The starting design was a 114-residue nanobody (VHH) modelled against a DUF4127 family protein from Actinomycetes. Every structure and binding outcome described here came from computation, not experiment.

Target sequence: METDPDTVVPRRLSEGLHGATLLTLHCDAGRPGKPFGANVVTRLGEAGLLGHVLWSTSCAPRDVDADVFRDLRDSGLYLVRLELDGIAGDAARLRELVVVVHSLRQLGLLVTYDLDLFDGRLRENLVVLRTIVADGTIPAVFRCGPVAGPLWLQRFRDDLVGAVAGYLELSGQLADAWADVIVGERLLRGLKGVAAHRIALQRLTLRVNLELLDLVGDSLRDHELHGRTPLLAAELIGPRVDCLTDSMLALRNRFLSVNAASLPAGRIRR

Starting design: QVQLVETGGGLVQPGGSLRLSCTASGFTFSTGFMTWYRQAPGKQRELVAVIFLHKGITNYTDSVRGRFTISRDNTKNMVYLQMNSLKPEDTAVYYCNVYRDDSWGQGTQVTVSS

Folding the sequences together gives this model.
Amino acid sequence: METDPDTVVPRRLSEGLHGATLLTLHCDAGRPGKPFGANVVTRLGEAGLLGHVLWSTSCAPRDVDADVFRDLRDSGLYLVRLELDGIAGDAARLRELVVVVHSLRQLGLLVTYDLDLFDGRLRENLVVLRTIVADGTIPAVFRCGPVAGPLWLQRFRDDLVGAVAGYLELSGQLADAWADVIVGERLLRGLKGVAAHRIALQRLTLRVNLELLDLVGDSLRDHELHGRTPLLAAELIGPRVDCLTDSMLALRNRFLSVNAASLPAGRIRR
Amino acid sequence: QVQLVETGGGLVQPGGSLRLSCTASGFTFSTGFMTWYRQAPGKQRELVAVIFLHKGITNYTDSVRGRFTISRDNTKNMVYLQMNSLKPEDTAVYYCNVYRDDSWGQGTQVTVSS
């Protein structure tokens, strides 16, 4: 089933509940075919999986129609990865993105995105990121891709990569934590402490987002003022990331412990 | 509770045509999607076609693409399956379904015999 870009193959979900094994089938559908995910639903039906698996998809913001995506959610869609190429510097497209992200969240879908921070418009990409991640339900992530621009920007990118690596790894772990909640809610009944856990997870995510994006912004400002690398406080970054990571692990472990009877056997860890 | 009634099946020669109808009640025809499945003797139900009711977006399994057309009339709460160029392999009981899981009608038999 992998010979067609719209073909889905059931895969075991990652160990998103941190050491707990959820033996759930998951399919990454990639970009939905036209029209808007009808191919995915058809392929799941052909495989006898419709109603039995959760799936994820990638799309441009303009491909999102709330009524269609509600139907896709009901078919098993749980995660949307938004393709953000070309959005920076276009106020109308940014406003559209905000509406799209809000619509997807109102449907109970997880949202993530793919963005190359250095794809031509660094400052505008930072505005896009801050807008998307403002409420703490979406971890801040980005790629530091190749720079086709002035030499100072290439050096800035190279210096920044090392400085942000820990935060980006933590953002990935936060995305896994969010997926655990949504997958658990969709597959398990009677989870305990969900509302409090979501609030705590949202607060932690927002803090990590702000620290990461402030690191980038402050490093850029420092470069403009002094012509130097973005790592002015590099020795403090590692310990801070470790502290935030410990907080995330403690939060997830407490949630797993409270819900141990509702989870697959064997994987409650500290 | 959704109630589904399929009609329009029958016996037809290869290359012939049939139009199936699905009437749904107890269901709001403004959102969601509906599907046609078919089940040949001794086989599991298999998907034939899907329609998203709000926008009328459609898709088909490869074996029927270009021969079958799914459509709907939201004012009559009806979904149709126009089947052209029928083949013996299309012989099955055809079911419409609102969602994948619990809402099944009695189906309608389509027999294509050479």

Residues are numbered sequentially along each chain, not by an antibody scheme. The nanobody sat across two helical stretches of the target, roughly A38 to E46 and D67 to S75, with its F33 (CDR1) and F52 (CDR2) touching both. Along the first stretch, binder N59 hydrogen-bonded to target N39 and T42, and framework residues L47 and T61 lay against target E46. Along the second, binder H54 and the backbone of G32 hydrogen-bonded to target D67 and D71, respectively. Binder K55 and I57 reached the neighbouring target loops.

## Trial 1: V50I

Binder V50, in CDR2, only grazed target V41 and T42. The model indicated impaired binding for V50I. The variant could not be placed reliably, so its contacts were unknown, but there may have been too little room for an extra carbon. The starting design remained the working design.

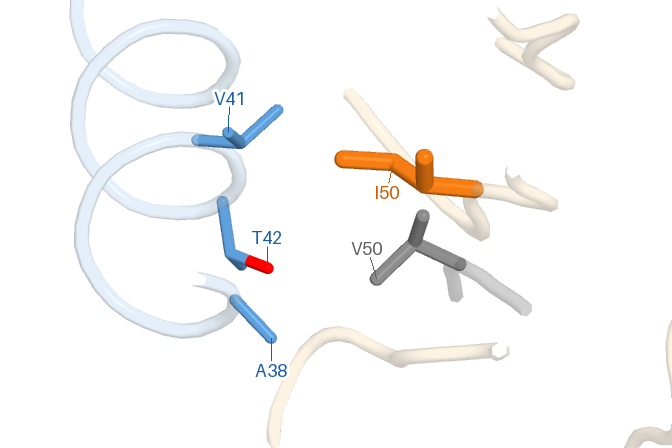
V50I, with the old side chain in gray, the new one in orange, and target A38, V41 and T42 in blue. In every panel, a dashed line is a polar contact in that particular model; some don't hold up in repeat predictions, and the text doesn't count them.

## Trial 2: H54S+Y99V

Binder H54 lay against target D67 and hydrogen-bonded to it, while Y99 in CDR3 had no consistent partner. Introducing H54S+Y99V was predicted to raise binding, and both edits entered the working design. S54 hydrogen-bonded to the backbone of target D67 and to D71, and V99 rested on target L50. A small hydroxyl plausibly suited the acidic patch, as an aliphatic side chain suited the leucine, but neither edit was tested alone.

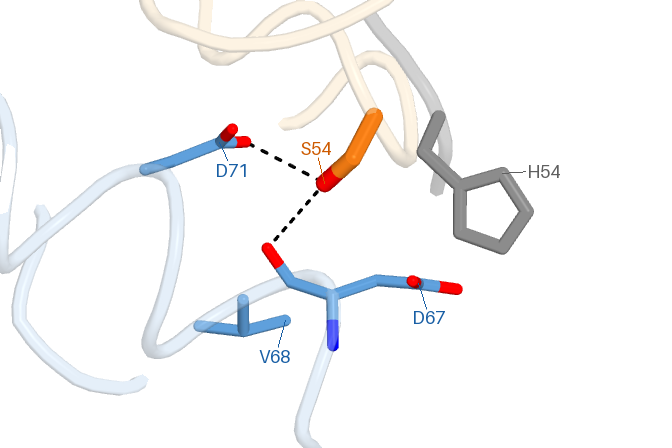
H54S beside target D67, V68 and D71.

## Trial 3: K55Y

Binder K55, in CDR2, formed a salt bridge with target D65 and touched D67. For K55Y, the predicted outcome was a large loss of affinity. No dependable bound arrangement emerged. Replacing a flexible cation with a neutral ring removed the charge pairing, which probably mattered beside these aspartates. K55 was kept.

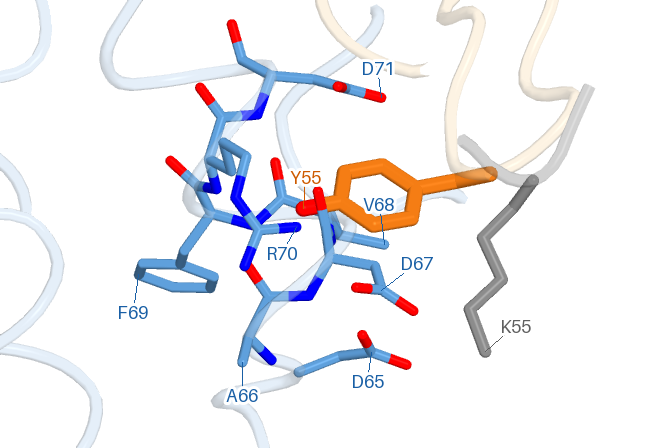
K55Y overlaid on the working design's pose, with target residues D65 to D71.

## Trial 4: D102E

Binder D102, in CDR3, made only marginal contact with target H52. Modelled binding was essentially unaltered by D102E. The longer glutamate kept the negative charge and found no stable partner, suggesting that this position lay at the edge of the interface. The edit was not carried forward.

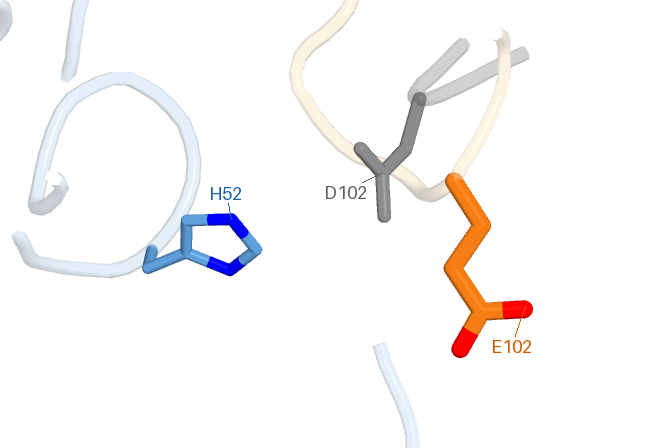
D102E with target H52.

## Trial 5: R100K

Binder R100, in CDR3, rested against target D74. Introducing R100K was predicted to strengthen binding, and the edit joined the working design. K100 kept that contact and added a salt bridge with target D74. Because both side chains are positive, the gain probably reflected how the charge was positioned in this model, and need not imply a requirement for lysine.

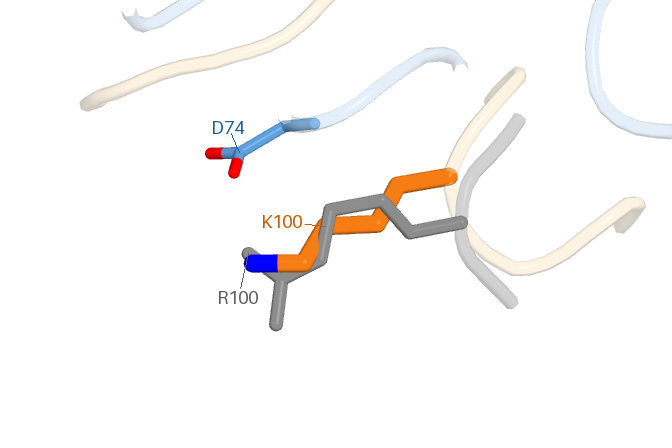
R100K beside target D74.

## Trial 6: F33M+F52D

Binder F33 contacted target V41, D71, L72 and S75, while binder F52 lay among target G37, A38, V41, V68, D71 and L72. The predicted result of F33M+F52D was a large loss of affinity, and both edits were dropped. The model did not settle on a complex. Aspartate at position 52 would have brought a negative charge into a mostly nonpolar site beside target D71, a plausible penalty, although its effect could not be separated from that of methionine.

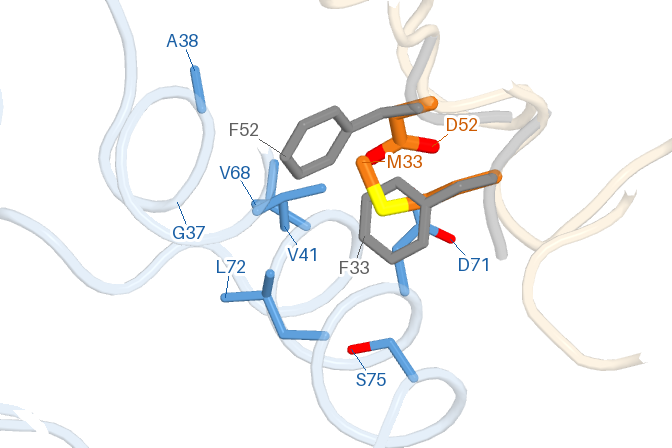
F33M+F52D overlaid on the working design's pose, with target A38, V41, V68, D71, L72 and S75.

## Trial 7: F33I

The ring of binder F33 spanned target V41 on one helix and D71, L72 and S75 on the other. The model indicated greatly improved binding for F33I, which became part of the working design. I33 touched only target V41 and D71, but contacts appeared elsewhere: the backbone of binder L53 hydrogen-bonded to target D71, and binder I57 met target V68. The smaller, branched side chain may have let CDR2 seat more closely, improving the overall fit while itself covering less of the target.

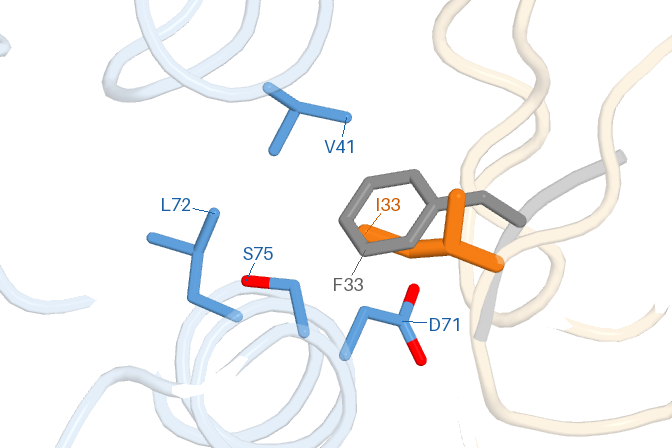
F33I with target V41, D71, L72 and S75.

## Trial 8: V50R

Binder V50 now sat against target V41. Introducing V50R was predicted to lower binding sharply. The variant had no reliable placement on the target. A long, charged side chain probably fitted poorly at this nonpolar contact, consistent with the limited space suggested by V50I. Valine was retained.

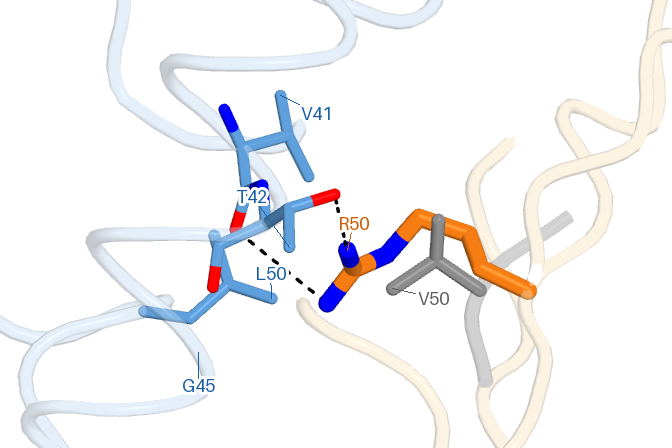
V50R with target V41, T42, G45 and L50.

## Trial 9: V50R+F52A

Binder V50 and F52 both touched target V41, and F52 also contacted target A38, V68, D71 and L72. For V50R+F52A, the computed outcome was a large loss of affinity, and the working design was unchanged. No convincing complex was obtained. V50R alone had been enough to cause such a drop, so the trial said little about alanine, except that any space it freed did not rescue the arginine.

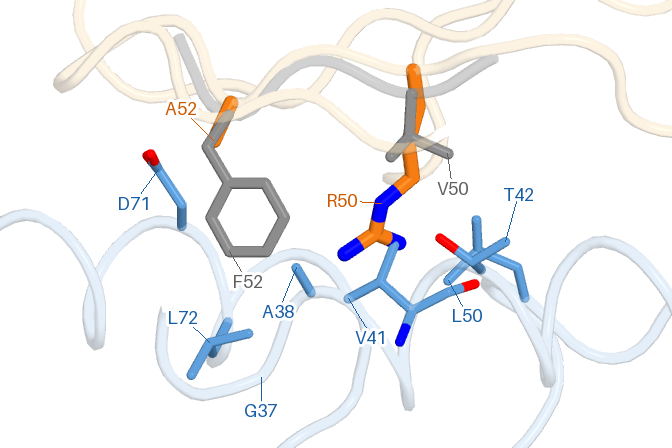
V50R+F52A overlaid on the working design's pose, with target A38, V41, T42, L50, D71 and L72.

## Trial 10: F52L+S54D

Binder F52 bridged the two target helices, while binder S54 hydrogen-bonded to target D71 and the backbone of D67. Modelled binding was severely impaired by F52L+S54D, and neither edit was kept. The binding position was too uncertain to assign contacts. Aspartate lacks the hydroxyl donor of serine and may have been repelled by the target aspartates. Leucine may also have filled its site less well, but the contributions were not isolated.

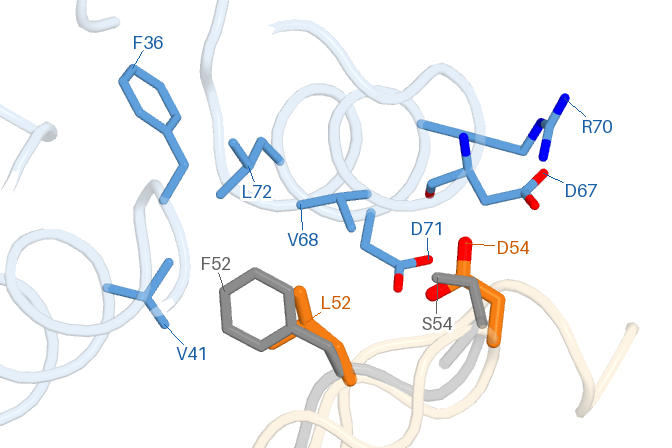
F52L+S54D overlaid on the working design's pose, with target V41, D67, V68, D71 and L72.

## Trial 11: L53Y

Binder L53, in CDR2, engaged target D71 through a backbone hydrogen bond. Introducing L53Y was predicted to leave binding about the same, and it was not adopted. Y53 preserved that bond, and binder N59 gained packing against target T42. Binder T31 and K55 lost contact with target R70 and D67, respectively, and binder G32 lost its hydrogen bond to target D71. These shifts apparently had little net effect.

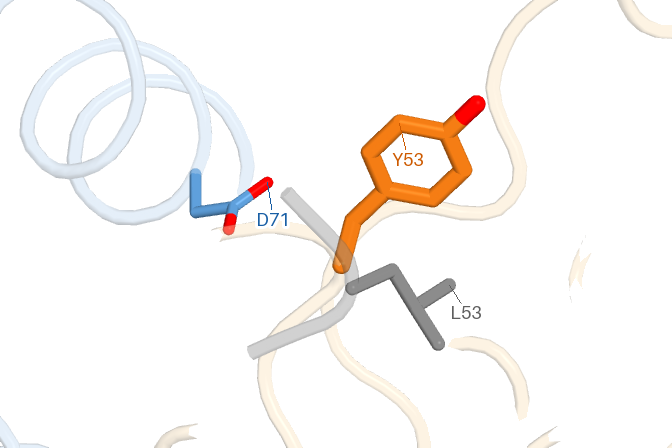
L53Y beside target D71.

## Trial 12: L53V

This edit shortened binder L53, whose only contact was the main-chain bond to target D71. For L53V, the prediction was no appreciable change in affinity. V53 made the same bond. Together with the tyrosine result, this suggested that the backbone mattered more here than the side chain. The working design kept leucine.

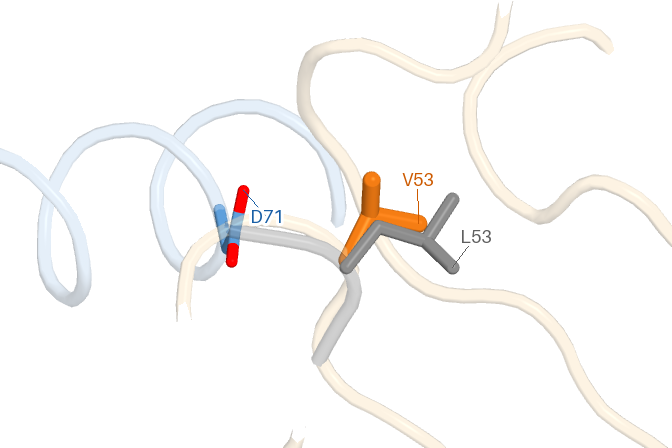
L53V beside target D71.

## Trial 13: D102N

Binder D102 brushed target H52, and D102N removed its charge with little change in size. The model indicated essentially unaltered binding. N102 remained in glancing contact with target H52, while binder T61 exchanged packing against target E46 for a hydrogen bond to it. The charge at position 102 therefore seemed dispensable, and the edit was not taken up.

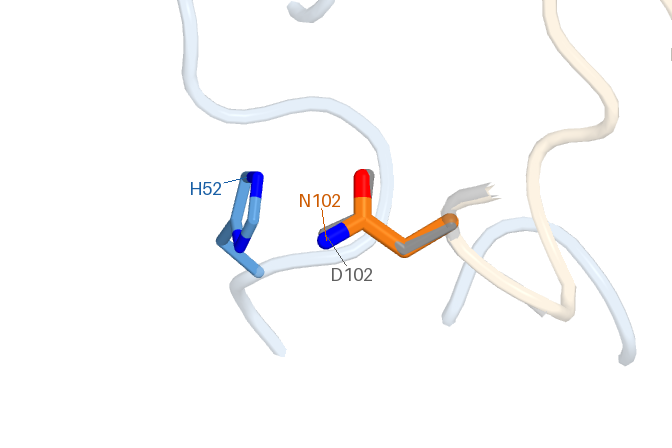
D102N with target H52.

## Trial 14: F52Y

The ring of binder F52 lay against target A38, V41, V68, D71 and L72. Introducing F52Y, which added a hydroxyl, was predicted to lower binding. Y52 hydrogen-bonded to the backbone of target G37 and A38 but no longer touched V68. Binder V50 and I57 also lost their respective contacts with target V41 and V68. Accommodating the hydroxyl probably cost more in nonpolar packing than the new bonds returned, and F52 stayed.

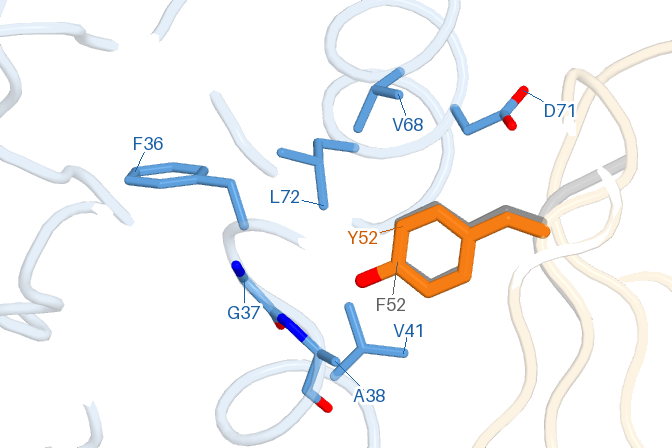
F52Y with target G37, A38, V41, V68, D71 and L72.

## Trial 15: F52G

F52G removed the whole binder side chain that lay between the target helices. The predicted outcome was a loss of affinity, and the edit was discarded. G52 only skimmed target D71, and binder I33 and V50 both came away from target V41. I33 gained contact with target D74 and S75, while the backbone bond of binder G32 moved from target D71 to D74. Without the ring, the nanobody appeared to shift along the helix.

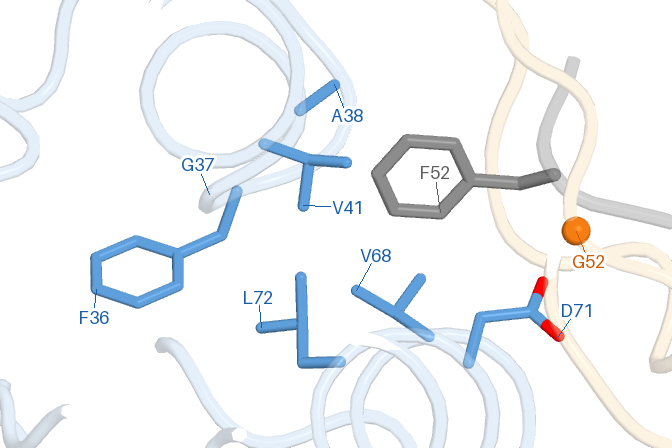
F52G with target G37, A38, V41, V68, D71 and L72.

## Trial 16: K100R+D102P

Binder K100 formed a salt bridge with target D74, close to the like charge of target R73, and binder D102 scarcely reached target H52. Modelled binding was about the same with K100R+D102P, and the pair was not carried forward. R100 reproduced the contacts of lysine, including the salt bridge, while P102 had no persistent partner. In this setting, either basic residue seemed able to pair with target D74.

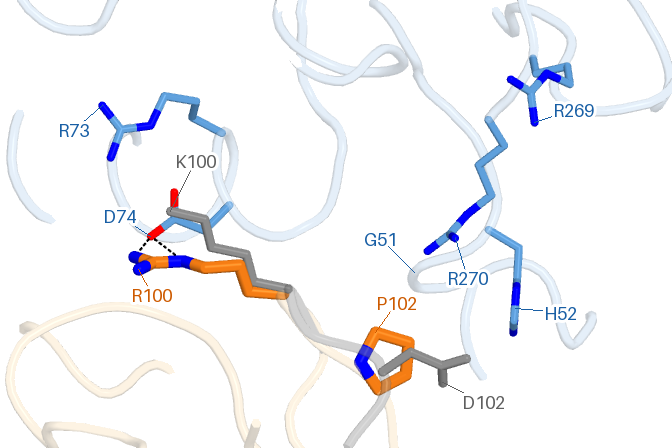
K100R+D102P with target G51, H52, R73 and D74.

## The final design and what the target favored

The best design overall was the working design from trial 7, carrying F33I+H54S+Y99V+R100K. Its predicted binding was far better than that of the starting design, and its interface was modelled with confidence.

Final design: QVQLVETGGGLVQPGGSLRLSCTASGFTFSTGIMTWYRQAPGKQRELVAVIFLSKGITNYTDSVRGRFTISRDNTKNMVYLQMNSLKPEDTAVYYCNVVKDDSWGQGTQVTVSS

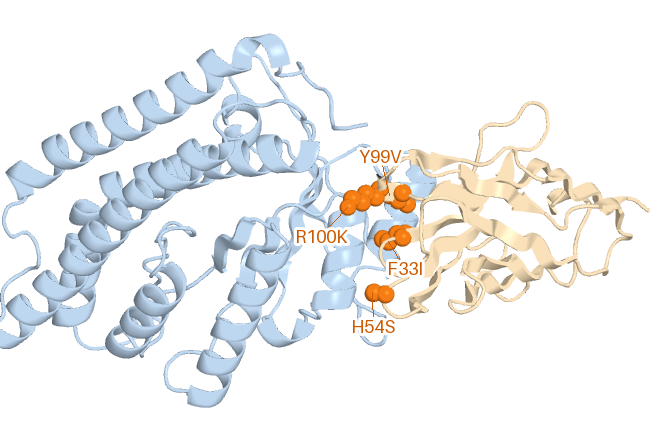
The final complex, with the target in pale blue, the binder in pale orange and the side chains that differ from the start as orange spheres.

The predictions favored a closely fitted nonpolar core around target V41, V68 and L72. In the binder, this meant phenylalanine at position 52, isoleucine rather than phenylalanine at 33, and a compact valine at 50. Around that core, they favored hydrogen-bond donors and positive charges facing the target's aspartates: lysine at binder position 55 for target D65, and a basic residue at 100 placed to pair with target D74. Binder S54, facing target D67 and D71, and binder V99, on target L50, were favored as a pair. Binder positions 53 and 102 tolerated every substitution tried.

The predictions argued against enlarging binder V50, removing or hydroxylating the ring of F52, and replacing K55 with an aromatic residue. They also disfavored designs with aspartate at binder position 52 or 54, beside the target's acidic helix, although that evidence came only from combined edits.